# Nanobody substitutions against a Streptomyces phosphopantetheine-binding protein

The target was a phosphopantetheine-binding protein from Streptomyces, or possibly one domain of it.

Target sequence: MSQDRTDSHVKPNMQLHTSGGPRMADSAVEKFDALVALIRDVKPSLNSTQITAEHSVVEDLGLDSLDILQLSRKVNRDFGGTFDLEEWESDSDTHHRSVGSILRHLESATV

Starting nanobody, numbered sequentially along the chain: QWQLVESGGGLVQAGGSLRLSCTASGFTISSHPMGWYRQTAGNEREWVAFILPGGFTIYADSVKGRFTISRDNAKNTVYLQMNSLKPEDTAVYYCATEEDPFELLTPDNFYWGQGTPVTVSS

Folding the sequences together gives this model.
């Protein structure tokens, strides 16, 4: 089950609602899906692996130091240059290098 | 045109040290990630270290704690200080960078120097 939203594919209709209403939720799903695509670009063996926000990119997904560097560059390219790898790594005891922590780091860096 | 010229390789006994240099021309190293790779005969090039434009450094596990990458922006030169050398560090060492500072750091897209050979004897 895996993907988003989901369960069946779906786009759900609009029930979540009107076409304008769920823009924030769509944006969050779009950002997560984009990040996952970048992770798979860095480590193609993950193309068949389900990836969740709670997975650690190191402990669960097996990225090494170069993979994380490559990921950070892809994230900066696609998300507007606001991801600070050194700062994110300095707090890794707290966020365990989870996929979701990368997104949170991007949100806290924007104004 | 972009050029990278490595120097400083040579023969050294195990436990010894060498400092490699990579002088760039045609671009400013402070605007690009700069890296070192190494290669033994018959194998693909192996990543060793990168230094990012902001000064953050990252190393392969096999060299962490023994090798230090640094740069001198005034000389447009990147260095690799290699300490506690082991015979398995024997390789040709290459300096590398990527033209687009936002592209992936993959070997297929790099500009490479000519390489400088390092031999560590036991």
């Amino acid at each position: 089950m895996s993907q988003d939203r989901t369960d069946s594919h779906v786009k759900p209709n609009m029930q979540l609602h009107t076409s304008g209403g769920p823009r924030m939720a769509d944006s969050a799903v779009e950002k997560f899906d984009a990040l996952v695509a970048l992770i798979r670009d860095v480590k193609p063996s993950l193309n068949s692996t389900q990836i969740t926000a709670e997975h650690s990119v190191v402990e669960d997904l097996g990225l090494d130091s170069l993979d994380i560097l490559q990921l950070s560059r892809k994230v900066n390219r696609d998300f507007g240059g606001t991801f600070d790898l050194e700062e994110w790594e300095s707090d890794s005891d707290t966020h365990h290098r989870s996929v979701g922590s990368i997104l949170r780091h991007l949100e806290s860096a924007t104004v | 045109q972009w050029q990278l010229v490595e120097s400083g390789g040579g023969l050294v006994q195990a436990g010894g040290s060498l400092r490699l240099s990579c002088t760039a021309s045609g671009f400013t190293i402070s605007s690009h990630p700069m890296g070192w790779y190494r290669q033994t005969a018959g194998n693909e090039r192996e990543w060793v270290a990168f230094i990012l434009p902001g000064g953050f450094t990252i190393y392969a596990d096999s060299v962490k704690g023994r090798f230090t990458i640094s740069r001198d922006n005034a000389k447009n030169t990147v260095y690799l200080q290699m300490n506690s050398l082991k015979p398995e560090d024997t390789a040709v060492y290459y300096c590398a960078t990527e033209e687009d500072p936002f592209e992936l750091l993959t070997p297929d897209n790099f500009y490479w120097g000519q390489g400088t050979p390092v031999t560590v004897s036991s």

All structures, and all judgments of whether a substitution strengthened, weakened or maintained binding, came from computation rather than experiment.

## Mutant 1: L105W

Binder L105, in CDR3, was replaced with tryptophan. The leucine lay against target L69 and R73 and made a backbone hydrogen bond to target Q70. Predicted affinity decreased relative to the starting design, which remained the parent. The mutant could not be placed reliably on the target, possibly because the indole was too bulky for this site.

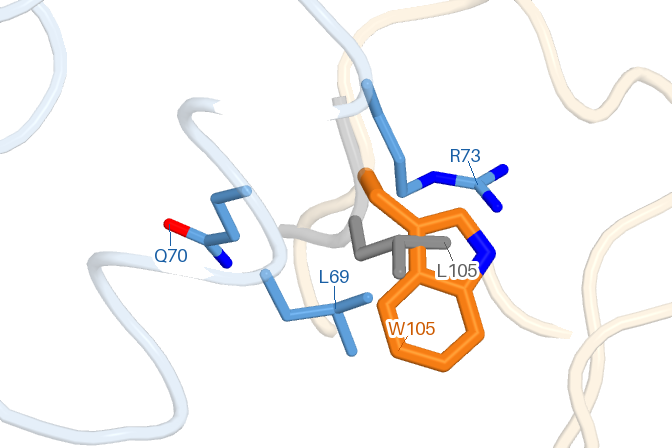
L105W is shown with the old side chain in gray, the new one in orange, and target L69, Q70 and R73 in blue. In every panel, a dashed line is a polar contact in that particular model; some don't hold up in repeat predictions, and the text doesn't count them.

## Mutant 2: F50M

In CDR2, methionine replaced F50, whose ring rested on target L66 and L69. By the model, this mutant was less likely to bind than the parent. Its binding geometry was uncertain, but a flexible chain may cover these two helical leucines less well than a broad, rigid ring.

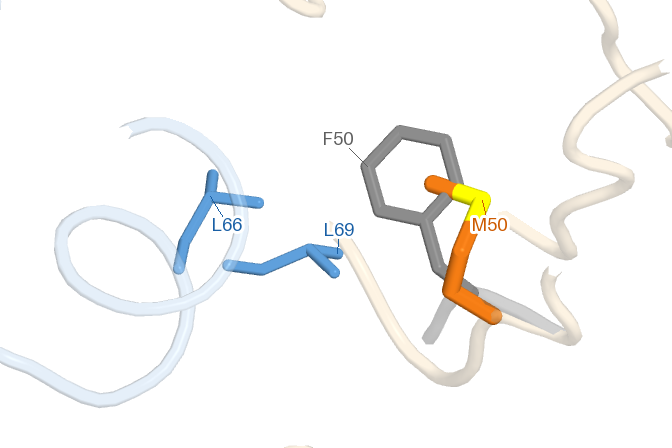
F50M is shown with target L66 and L69.

## Mutant 3: L105I

Binder L105, which contacted target L69, Q70 and R73, was changed to its isomer isoleucine. The substitution was expected to reduce affinity, and no dependable complex emerged. Because volume and hydrophobicity were essentially conserved, the loss suggested a sensitivity to shape, isoleucine being branched closer to the backbone.

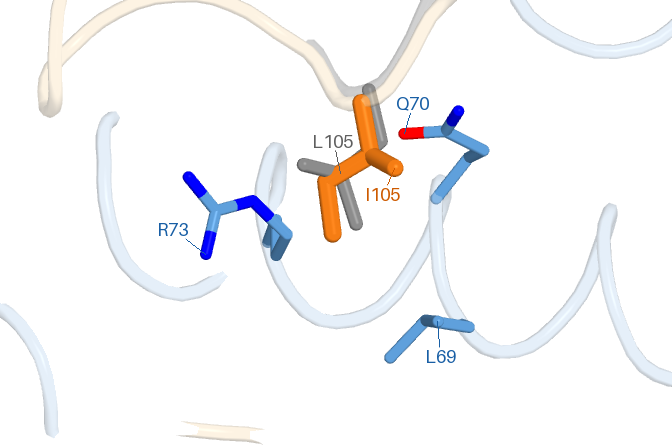
L105I is shown with target L69, Q70 and R73.

## Mutant 4: L105Y

Tyrosine was placed at binder position 105, where leucine had leaned on target L69 and R73. Predicted affinity fell below that of the parent. The new contacts could not be assigned with confidence, although the result resembled that for tryptophan and was consistent with a site poorly suited to aromatic rings.

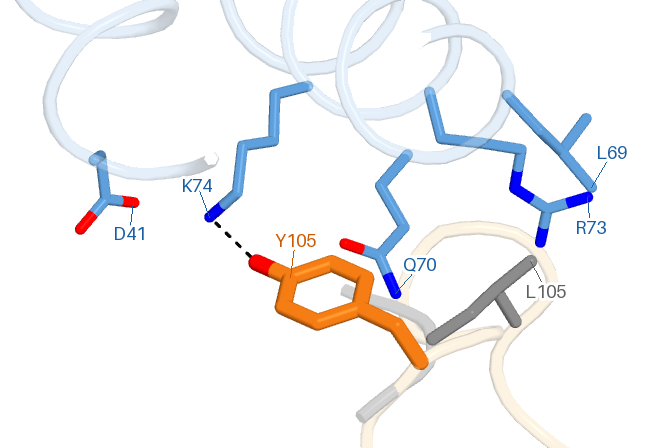
L105Y is shown among target D41, L69, Q70, R73 and K74.

## Mutant 5: I58F and F102D

This mutant combined I58F in CDR2 with F102D in CDR3. Binder I58 sat against target S65 and L69, whereas binder F102 only grazed target R73. The model rated the pair less likely to bind and gave it no trustworthy orientation. Crowding at position 58 or a disturbed loop at position 102 could have been responsible, but the effects were not separable.

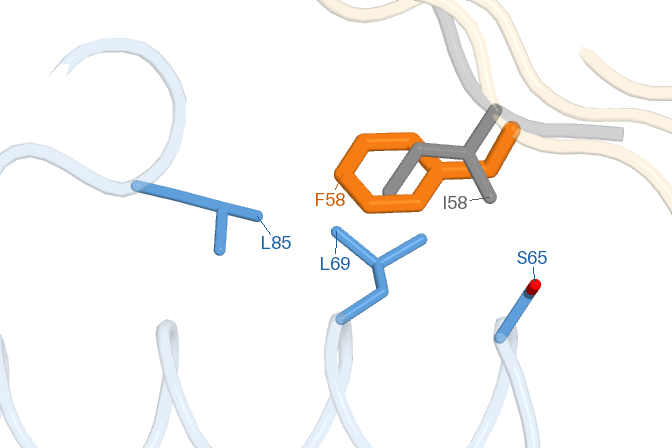
I58F is shown with target S65, L69 and L85.

## Mutant 6: L105V

Valine was substituted for binder L105, shortening the side chain that met target L69 and R73. A decrease in predicted affinity followed, and the docking was ambiguous. Valine shares the β-branch of isoleucine and has less reach than leucine, either of which might have impaired the fit.

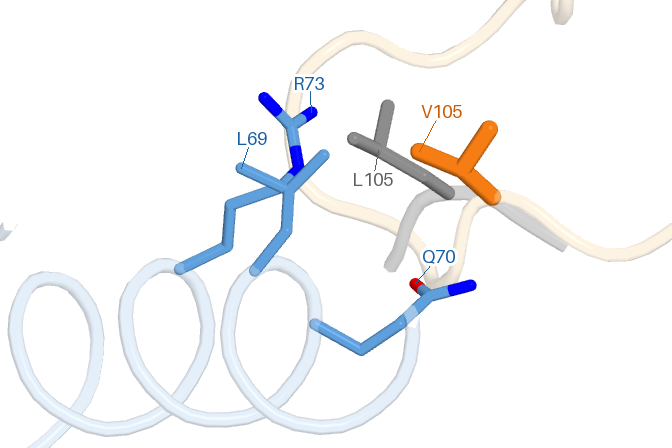
L105V is shown beside target L69, Q70 and R73.

## Mutant 7: F50L

Binder F50, the CDR2 ring covering target L66 and L69, was changed to leucine. This was expected to lower affinity, and the model settled on no clear binding mode. Together with F50M, the result implied that hydrophobicity alone was insufficient here and that the size or flatness of phenylalanine mattered.

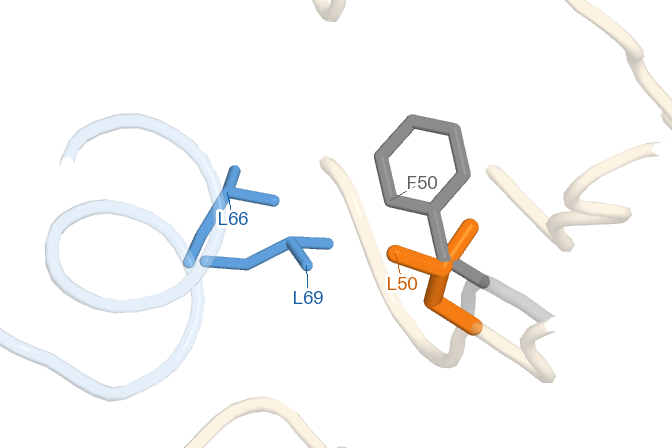
F50L is shown beside target L66 and L69.

## Mutant 8: L105D

Aspartate replaced binder L105, next to target L69, Q70 and R73. The mutant was computed to be less likely to bind, and its position on the target was unresolved. Although a carboxylate can pair with arginine, any such benefit was probably outweighed by lost nonpolar contact and the cost of desolvating a charge beside target L69.

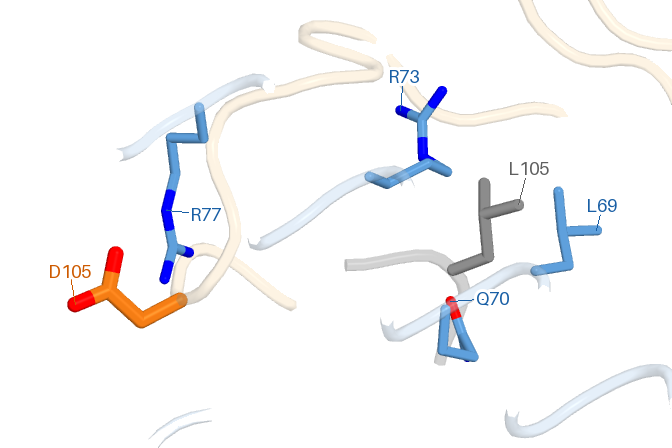
L105D is overlaid on the parent's pose, with target L69, Q70, R73 and R77.

## Mutant 9: L104T and L105D

The adjacent CDR3 leucines were changed together, L104 to threonine and L105 to aspartate. The first had contacted target K74, and the second target L69, Q70 and R73. Predicted affinity decreased, so the starting design was still the parent. No reliable structure was obtained. Removing nonpolar surface was a plausible cause, but L105D was unfavorable alone, leaving the contribution of L104T unknown.

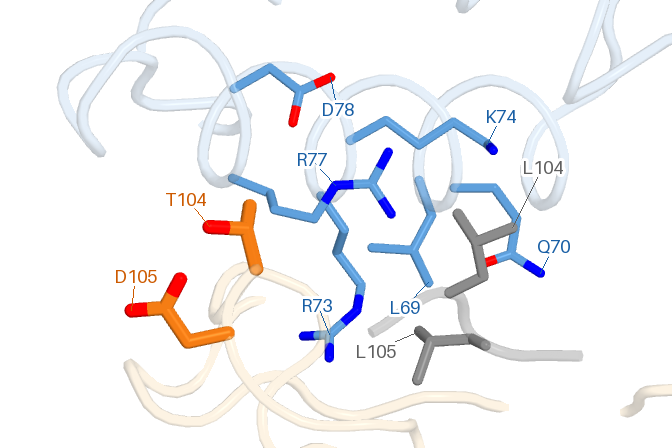
L104T and L105D are overlaid on the parent's pose, with target L69, Q70, R73, K74, R77 and D78.

## Mutant 10: F56L

In CDR2, leucine replaced F56, which had rested against target L85 and E86. The substitution was expected to enhance affinity, and this mutant became the parent.

Binder L56 lay against target E86 and E89 and formed a backbone hydrogen bond to E86. The same target glutamate gained backbone hydrogen bonds from binder G54 and G55 and a contact with binder L52. The smaller side chain probably let the loop settle around E86, a sensible arrangement because the backbone amides of glycine-rich turns are good partners for a carboxylate.

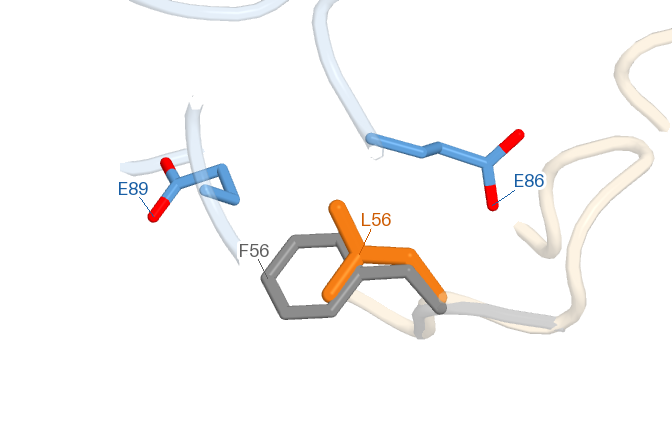
F56L is shown with target E86 and E89, with the previous binder superimposed on the new pose.

## Mutant 11: L105V

L105V was made in the F56L parent, in which binder L105 still touched target L69 and R73 and hydrogen-bonded through its backbone to target Q70. By the model, binding became less likely, and the substitution was not kept. Valine retained all of these interactions, so the contacts did not explain the loss, although the shorter side chain may have fitted less snugly.

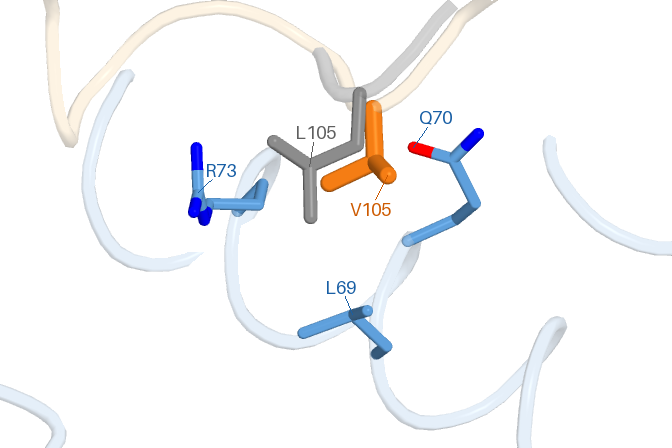
L105V is shown with target L69, Q70 and R73.

## Mutant 12: G54T and L104H

G54T in CDR2 was paired with L104H in CDR3. Binder G54 had made a backbone hydrogen bond to target E86, and binder L104 had lain along target K74. Predicted affinity decreased sharply, and the complex could not be modelled with confidence. Threonine may have strained a turn that relied on glycine, or histidine may have matched the aliphatic stem of the lysine poorly. Neither substitution was tested alone.

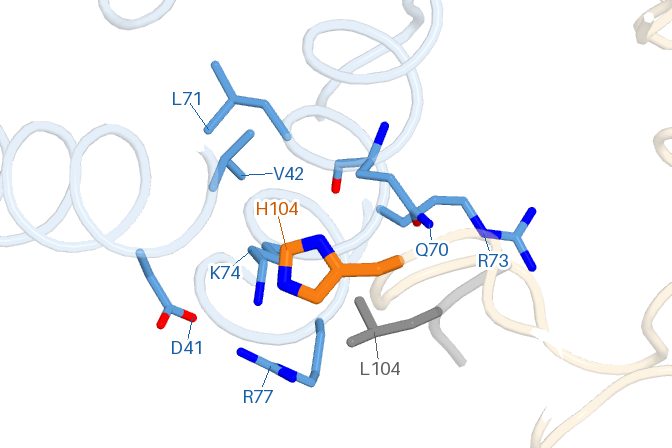
L104H is overlaid on the parent's pose, with target D41, V42, Q70, L71, R73, K74 and R77.

## Mutant 13: E99R

Binder E99, a CDR3 residue without a persistent target contact, was changed to arginine, reversing its charge. The mutant was more likely to bind, by the model, and E99R was carried forward with F56L.

R99 likewise formed no lasting contact. Elsewhere, binder E103 gained a salt bridge with target R77, while binder D100 lost a backbone hydrogen bond to target R73. The benefit therefore appeared indirect. One possibility was that a positive charge relieved repulsion within this acidic loop and altered its conformation.

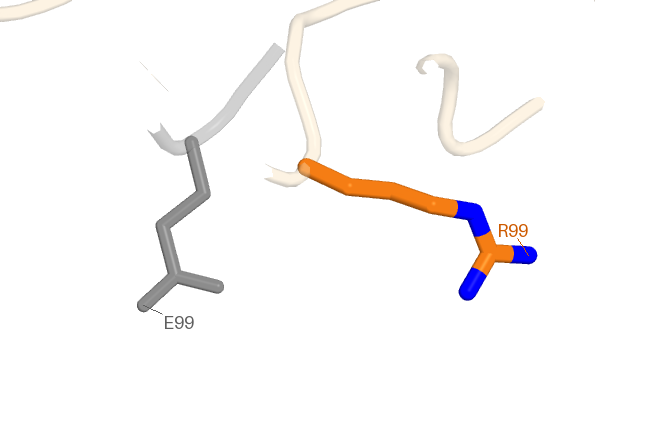
E99R is shown with no target residue near enough to be drawn.

## Mutant 14: L105V

Valine was introduced at binder position 105 of the F56L/E99R parent, where leucine contacted target L69, Q70 and R73. The change was expected to reduce affinity substantially. V105 touched all three residues and kept the backbone hydrogen bond to target Q70, but the binder shifted on the target. The shorter residue may have maintained its contacts only at the expense of the wider fit.

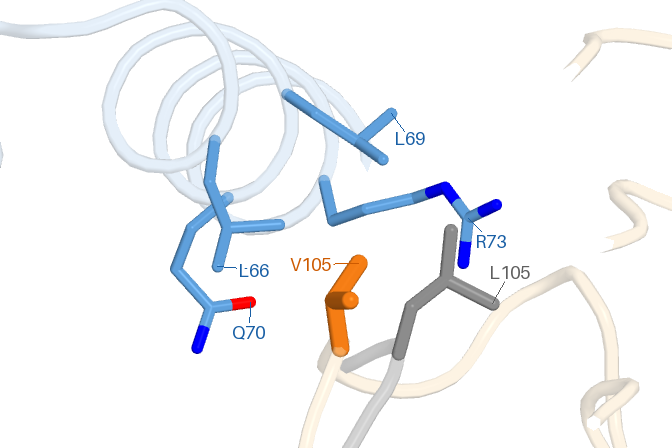
L105V is shown with target L66, L69, Q70 and R73.

## Mutant 15: L104T and L105Y

Threonine and tyrosine replaced binder L104 and L105, respectively. In the parent, L104 lay across target R73 and K74, and L105 met target L69, Q70 and R73. The model found this mutant far less likely to bind and produced no credible placement. The loss agreed with the earlier result for L105Y, but because the parent differed, its greater size could not be attributed to L104T.

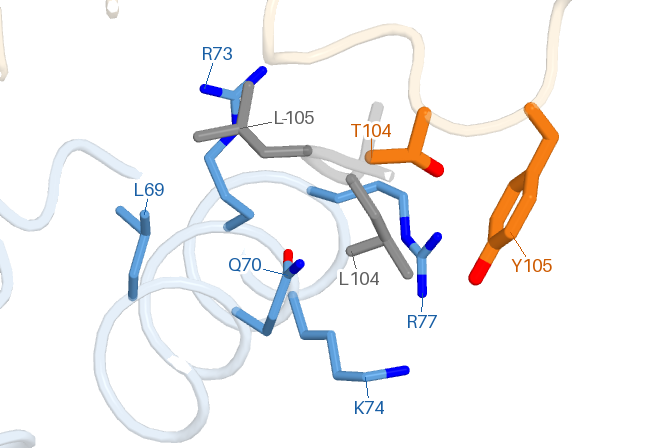
L104T and L105Y are overlaid on the parent's pose, with target L69, Q70, R73, K74 and R77.

## Mutant 16: E103W

Tryptophan replaced E103 in CDR3, which had formed a backbone hydrogen bond to target R73 and a salt bridge with target R77. There was a large decrease in predicted affinity. W103 made neither interaction and only brushed target R73. Losing the charge would account for the missing salt bridge, and the bulky ring may also have displaced the backbone.

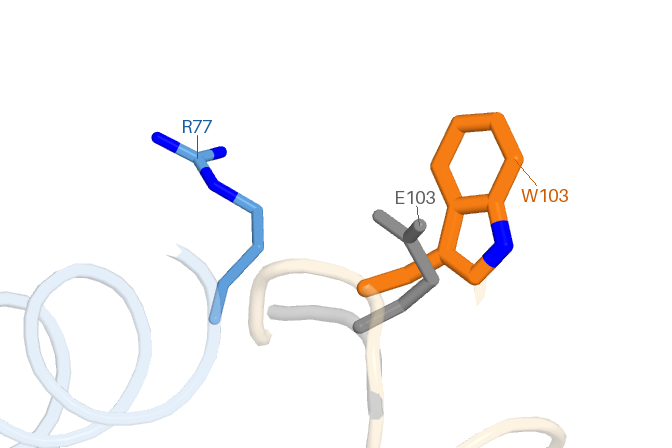
E103W is shown with target R77.

## Mutant 17: P33L and D108E

P33L in CDR1 was combined with D108E in CDR3. Binder P33 had made marginal contact with target R73, and binder D108 had no stable partner on the target. Predicted affinity increased, and both substitutions entered the parent.

L33 lightly touched target L69 and R73, while E108 remained without a consistent contact. Binder L104 gained contact with target R77. However, binder L52 lost its contact with target L69, binder L105 its contact with target R73, and binder E103 its salt bridge with target R77. These changes did not readily explain the gain, and neither substitution could be credited individually.

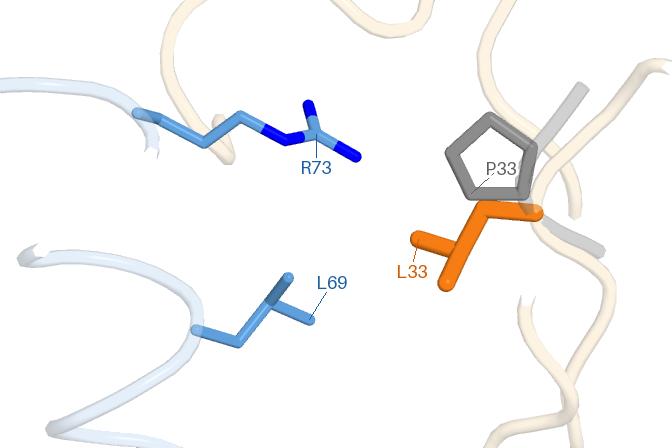
P33L is shown with target L69 and R73.

## Mutant 18: E103D

Binder E103, which retained its backbone hydrogen bond to target R73, was shortened to aspartate. This substitution was expected to reduce affinity and was not retained. D103 kept the hydrogen bond, and binder L105 regained contact with target R73, but binder L104 lost contact with target R77. Since charge was conserved, the length of glutamate may have helped to position the loop.

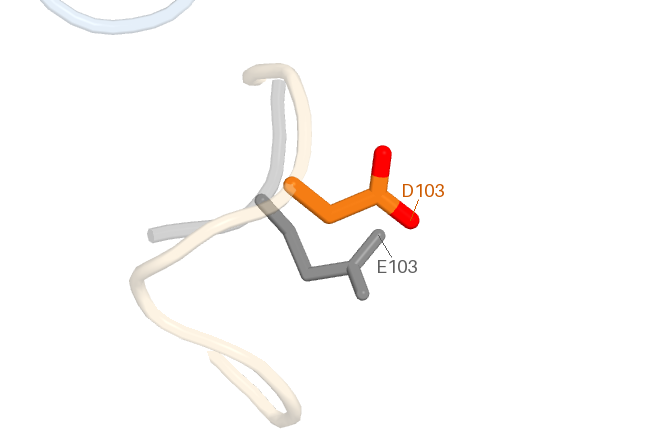
E103D is shown without target residues, none being close enough to draw.

## Final design and the preferences of the target

The best design was mutant 17, which carried P33L, F56L, E99R and D108E. It was far more likely to bind than the starting design, by the model, and its interface was predicted with confidence.

Final sequence: QWQLVESGGGLVQAGGSLRLSCTASGFTISSHLMGWYRQTAGNEREWVAFILPGGLTIYADSVKGRFTISRDNAKNTVYLQMNSLKPEDTAVYYCATERDPFELLTPENFYWGQGTPVTVSS

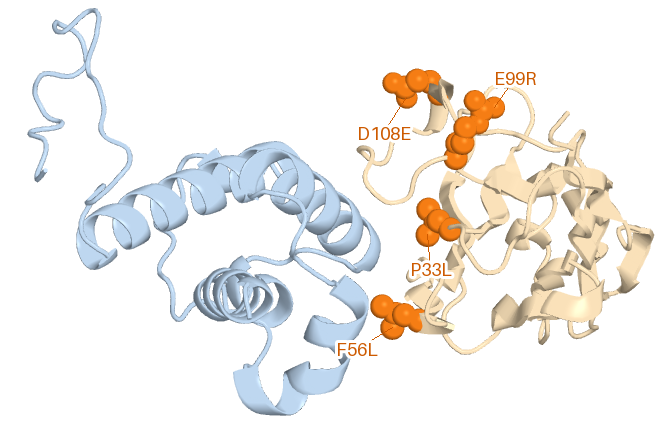
The final complex is shown with the target in pale blue, the binder in pale orange, and side chains that differ from the start as orange spheres.

The predictions favored closely fitted nonpolar side chains over the helical patch at target S65, L66 and L69, which was covered by binder W47, F50, I58 and L105. Position 50 preferred phenylalanine to methionine or leucine. Position 105, also bonded through its backbone to target Q70, preferred leucine to every replacement tried.

At target E86 and E89, the model favored leucine over phenylalanine at binder position 56, with the backbone of binder G54, G55 and L56 bonding to E86 and binder L52 alongside. Target R73 was held by a salt bridge from binder E98 and backbone hydrogen bonds from binder P101 and E103, with glutamate the preferred residue at 103. Binder L104 lay across target R73, K74 and R77. Binder R99 and the L33/E108 pair were also favored, despite little direct contact.

The predictions argued against aromatic, β-branched or acidic residues at binder position 105, loss of the ring at 50, and tryptophan or aspartate at 103. Substitutions at 54, 58, 102 and 104 were tested only in unfavorable pairs, so the case for preserving each of those residues was weaker.